The target was a bacterial cell wall hydrolase SleB domain-containing protein.

Target sequence: MMSFIEGVLWLTLNIYHEARSEPQIGKLAVAHVTLNRALEKNQSVEEVVTAPYQFSWTFTKNSYLPREPEAFKECFRTALKAMISPDFTNGATYYHRKDIHPAWADSLTYVAQWGDHKFYRR

Starting minibinder: DEKDEKIIKKRKREIKKESKEFKEEAKKPSDEDELIDLAAEALDVFFEFFKISNPEITFEFILAFMILILRAVYPALKKLKQ

The two are predicted to dock like this:
């Protein structure tokens, strides 16, 4: 129970920072990337999300209240859904905005675009 | 705590077998989806109530309320996944 609760909380925060304006399917995909990374590294969601240089938002502590409560609610719904749902991303562990072309994408297997992001697996 | 992580990992493995169907079909409502929607609406009601009543609410109160929601919902979610 506590591991599930902590997973949902950290996943909610990560989705909110990484994908708050994305459609539901895009939010779910980002959530599954985070869960797939946790599984791959044998780490908790907290450990994945707070790892150095993974997500810059974890260095900021000045935001006490989400400025977009409707978006935050949707991130919470999405985190819950992701925790209990099948991974539909086929093992994706990387993503980037559709309008950039990172060099690492050339060496990975493209999975799909959901929302404004393209998703990749090893 | 460790048991919950193992349950989550087990569910993810089982769910991979069904991912092909998920890609092809429109998502259907389920009892799990209804519980998730209720949890999200409880948080939404909390935001609406406390925006009106207490504009100084802090992030810690939000987290505490989310924990209360999840404590209420988790047993039902676990039972449905059995």

All structures and binding outcomes here were computed predictions, not experimental measurements.

The first round made A40V in the binder's second helix, where alanine lay against target K73 and R77. Basically, the mutation pushed predicted binding upward. Valine kept the R77 contact, and neighbouring binder A39 gained one with target F76, so a little extra bulk probably seated the helix better. This design became the reference.

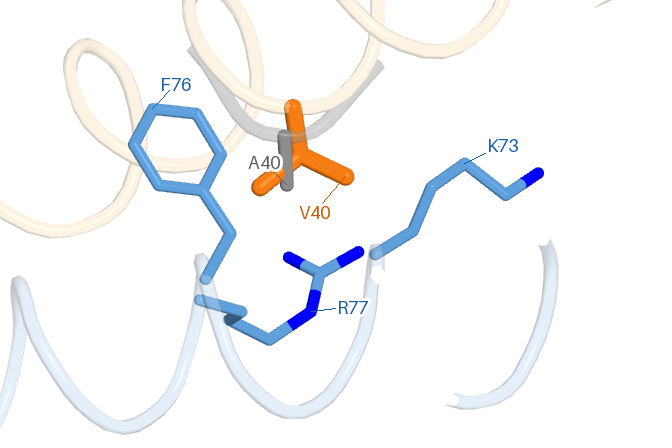
A40V with target K73, F76 and R77, showing the old side chain in gray, the new in orange and the target in blue. Only one of the repeated predictions is pictured each time, with dashes for its possible hydrogen bonds; the text counts only contacts that most of the models share.

Next came E32F and I57K. Binder E32 had rested on target I84, and I57, in a loop, had grazed target L65. The predicted affinity class was compromised. F32 still met I84, but K57 found no steady partner, and the salt bridge from binder D33 to target K81 disappeared. Either mutation could have been responsible.

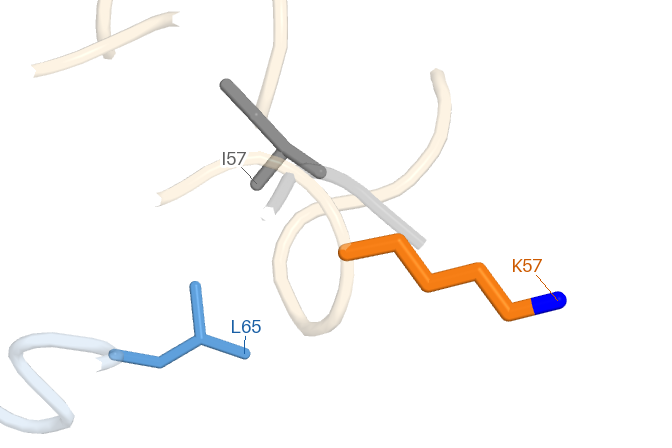
I57K beside target L65.

The third round combined F50I, T58K and F59M. Of these binder residues, only F59 had a steady contact, with target L13. Relative to the reference, predicted affinity was raised. I50 reached target L65, K58 brushed S63, and M59 lay against S63, P66 and F72, making a backbone hydrogen bond to S63. Flexible methionine may have suited this target loop, though no mutation was tested alone. All three were carried forward.

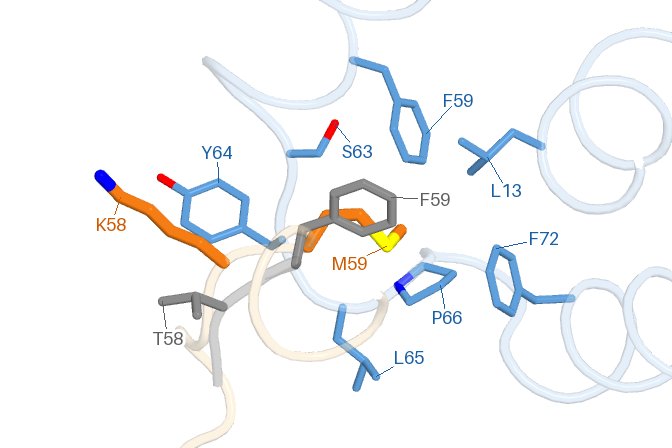
F59M and T58K near target L13, S63, P66 and F72.

E56P and E60D followed, replacing glutamates that only skimmed target Y64 and T60, respectively. This variant was predicted to bind more strongly and became the reference. Neither new residue held a target contact, but binder I57 now settled against target L65. Proline might have stiffened the binder's loop in a useful shape, although its effect could not be separated from that of D60.

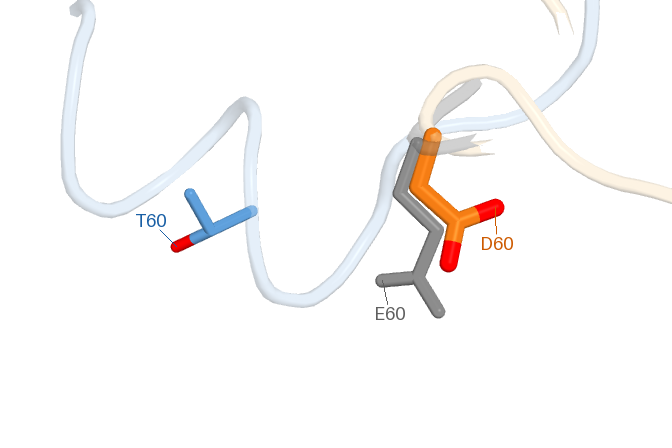
E60D near target T60.

Round five paired I57A with P75K. Binder I57 had leaned on target L65, while P75 had no steady partner. The mutant was expected to bind far less avidly than the reference. A57 merely grazed target S63, K75 found no lasting contact, and binder M59 lost target S63 and P66. As in round two, removing this isoleucine may have loosened the loop's hold, though P75K could have contributed.

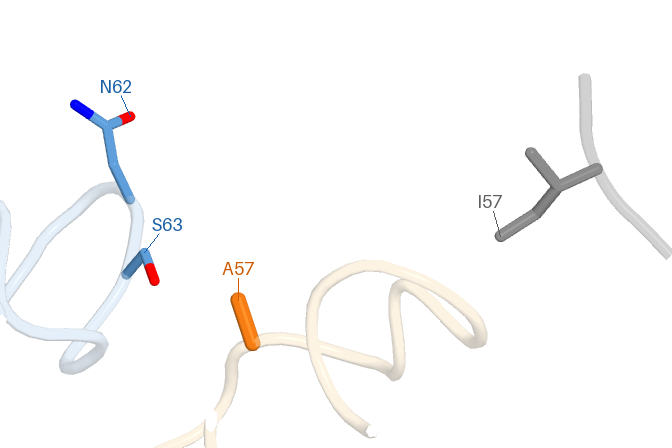
I57A near target N62 and S63, with the old binder superimposed on the new pose.

V40L came with K81M. Binder V40 had contacted target K73 and R77, and binder K81 had touched target I84 and hydrogen-bonded to its backbone. Under these mutations, computed affinity went down. Leucine additionally reached target F76, but binder I36, A39 and L43 each lost a contact, and methionine could not make the hydrogen bond. Crowding at 40 and the missing bond were both plausible causes.

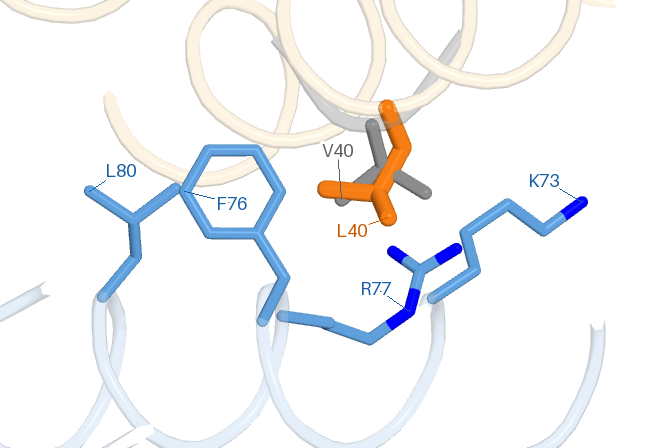
V40L among target K73, F76, R77 and L80.

Round seven made A39F, L63E and L70A. Binder A39 had touched target F76, L63 had met target L13 and F59, and L70 had nestled among target I5, V8, F76 and L80. Together, the mutations pushed predicted binding sharply downward, and no reliable complex emerged. Added bulk, a charge on a hydrophobic surface and a vacated pocket could each have done harm.

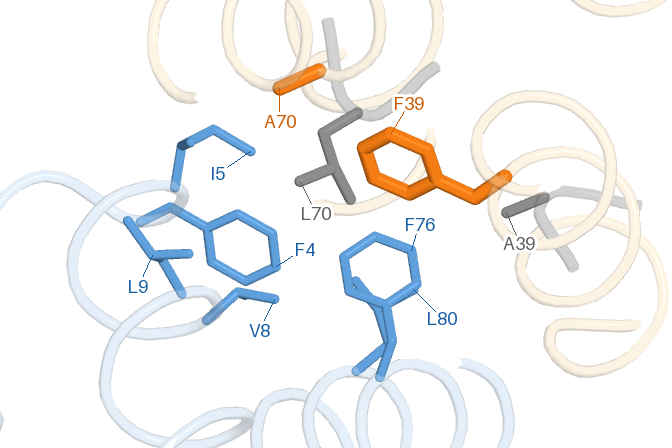
L70A and A39F with target I5, V8, F76 and L80.

R71I then replaced a binder arginine at the fringe of target M1 and I5. The predicted affinity class was compromised. Isoleucine brushed the same two residues, while binder M59 slipped off target S63. These small contact changes offered no clear explanation.

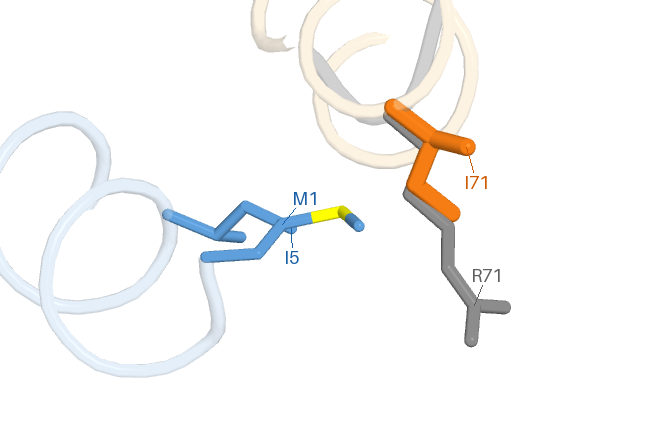
R71I beside target M1 and I5.

Consider next K58E with I67V. Binder K58 had lightly touched target S63 and L65, and I67 had covered target I5 and L9. Modelled affinity was neither appreciably raised nor lowered, and the reference stood. E58 rested against S63, while V67 kept I5 and gave up L9, suggesting that this L9 contact was dispensable.

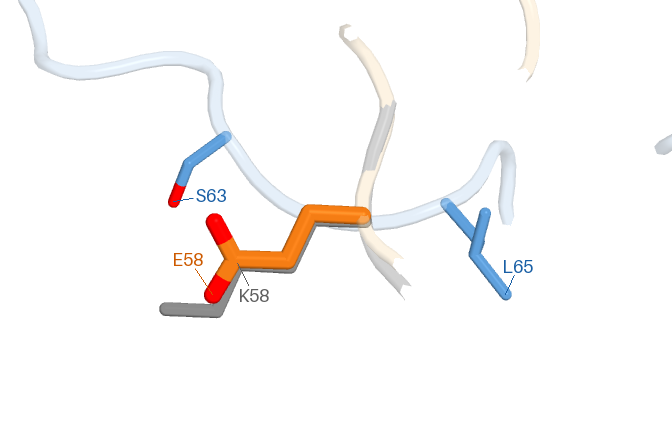
K58E near target S63 and L65.

The tenth round combined L70A, P75K and K81A. Binder L70 had bridged target I5, V8, F76 and L80, P75 had been free of the target, and K81 had held target I84. The variant was predicted to bind less strongly. The pose shifted, with A70 retaining only I5 and V8, K75 grazing target M1, and A81 letting go. Alanine was probably too short to span both target helices as leucine had, though the other mutations shared suspicion.

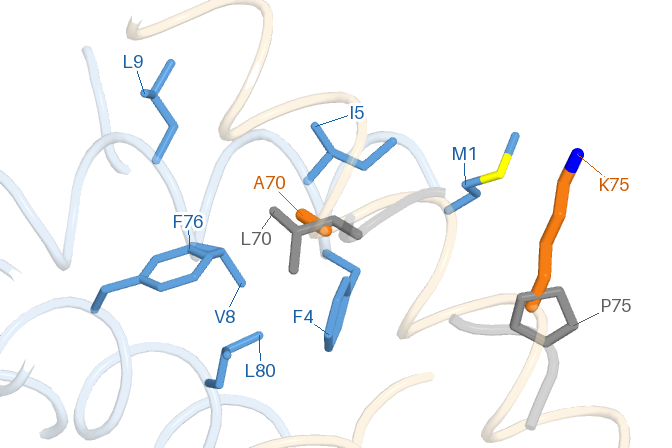
L70A and P75K with target M1, I5, V8, F76 and L80.

I67T was tried alone, again at the binder isoleucine covering target I5 and L9. The mutant was expected to bind about as well as the reference, which was retained. Like valine, threonine kept only I5. A small branched side chain apparently sufficed here, even with a hydroxyl.

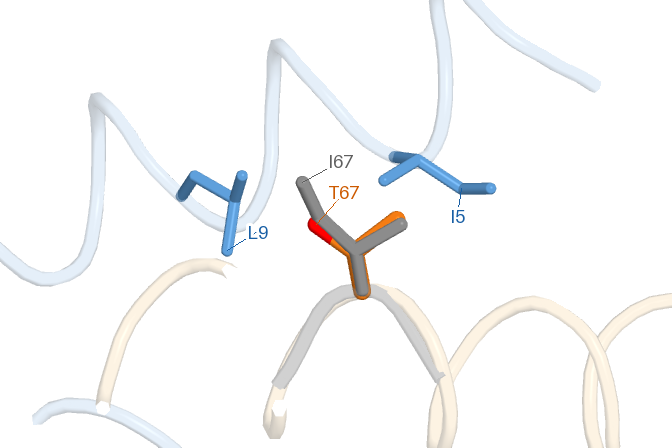
I67T beside target I5 and L9.

Round twelve brought V40D, Y74M and K81W. Binder V40 had lain against target K73 and R77, Y74 against target M1 and F4, and K81 against target I84. Computed affinity went down steeply, leaving no trustworthy pose to inspect. Aspartate might have seemed a match for the two basic residues, but position 40 probably needed nonpolar contact with their aliphatic stems. The changes at 74 and 81 could equally have mattered.

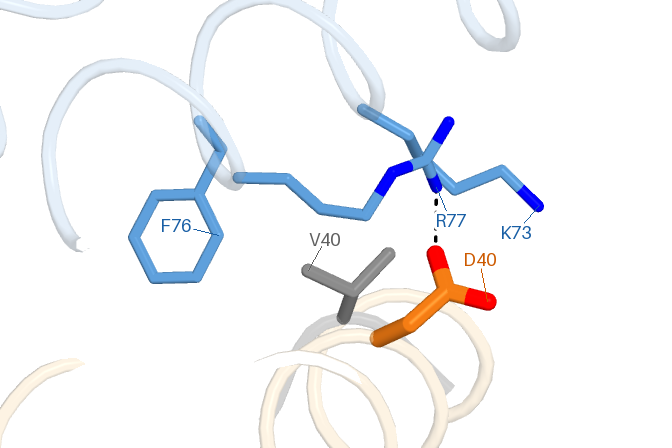
V40D with target K73, F76 and R77.

D44E and L63F came next. Binder D44 had formed a salt bridge with target K73, close to the like-charged E70, and L63 had contacted target L13 and F59. Basically, the pair pushed predicted binding downward. E44 preserved the aspartate's interactions, whereas F63 lost target F59 and binder F47 lost target P66. That pointed tentatively to a poor fit for the aromatic ring.

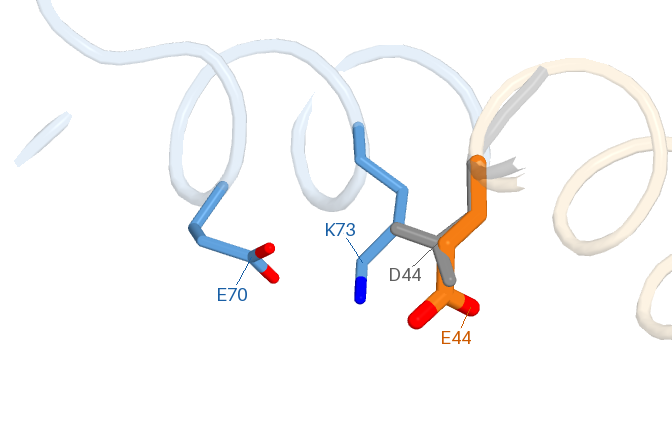
D44E with target E70 and K73.

S53N changed a serine in the binder's second helix that had no steady target partner. The predicted affinity class was essentially unaltered, and the reference stayed. Asparagine had no partner either, as might be expected of a polar swap outside the interface.

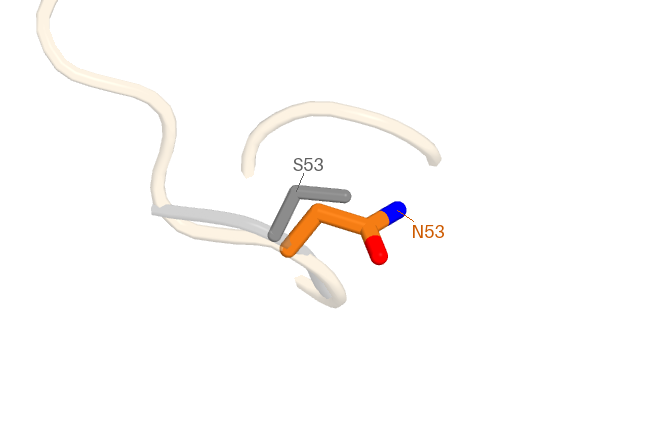
S53N, with no target residue near enough to be drawn.

Then came E32D, D33N and L70N. Binder E32 had touched target I84, D33 had paired with target K81, and L70 had sat among target I5, V8, F76 and L80. Relative to the reference, predicted affinity was greatly lowered, and the binder could not be placed with confidence. Burying an amide in that hydrophobic pocket was likely costly, as was removing the charge at 33, but their shares were unresolved.

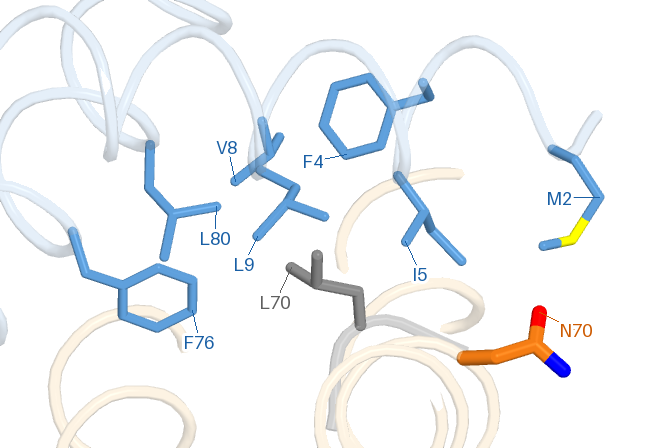
L70N among target I5, V8, F76 and L80.

K6R altered a lysine in the binder's first helix, with no lasting target contact. The variant was predicted to bind about as strongly as the reference and was not kept. Arginine preserved the charge and likewise stayed clear of the target.

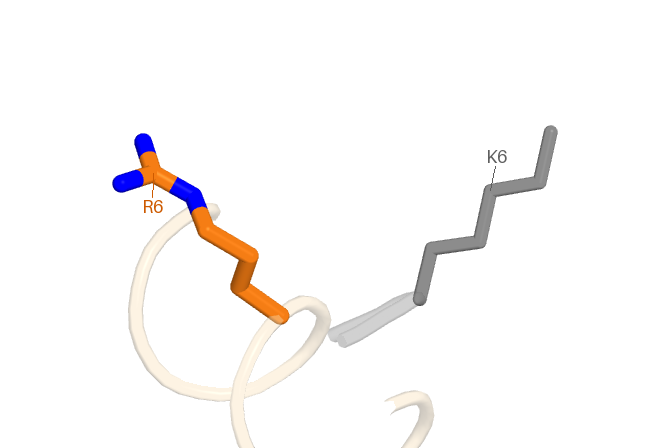
K6R, with the old binder superimposed on the new pose and no target residue within drawing distance.

The best design overall was the one from round four, carrying A40V, F50I, E56P, T58K, F59M and E60D. It was predicted to bind far better than the starting minibinder, with a confidently modelled interface.

Final sequence: DEKDEKIIKKRKREIKKESKEFKEEAKKPSDEDELIDLAVEALDVFFEFIKISNPPIKMDFILAFMILILRAVYPALKKLKQ

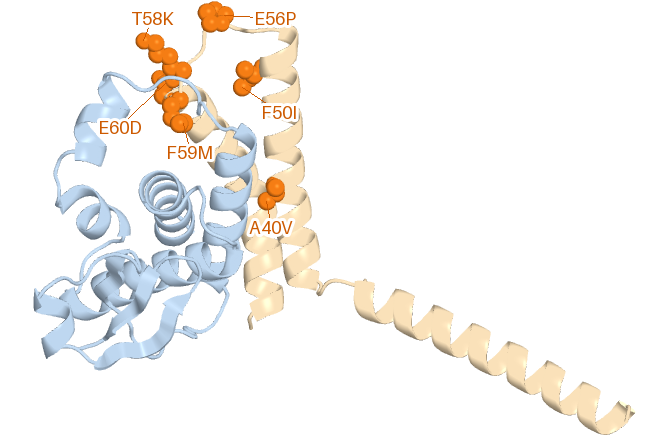
The final complex, with the target in pale blue, the binder in pale orange and the mutated side chains as orange spheres.

For this target, the predictions favored a hydrophobic core edged with salt bridges. Binder L43, F47, L63, M66 and L70 covered the nonpolar face around target L9, L13, F72 and F76, and I36 reached L80 and I84. Binder I57 and M59 held the target loop from S63 to P66, while Y74 covered M1 and F4. Acidic binder residues at 33, 37 and 44 paired with target K81, R77 and K73, respectively, and binder K81 hydrogen-bonded to the backbone of target I84.

Within the binder, the clearest preferences were valine over alanine at 40 and arginine over isoleucine at 71, whereas 6, 53, 58 and 67 tolerated the substitutions tried. The predictions argued against shrinking or adding polarity at 57 and 70, putting a charge or an aromatic ring at 63, using leucine or aspartate at 40, and replacing the lysine at 81. Those cautions were less certain, because each came from mutations made in combination.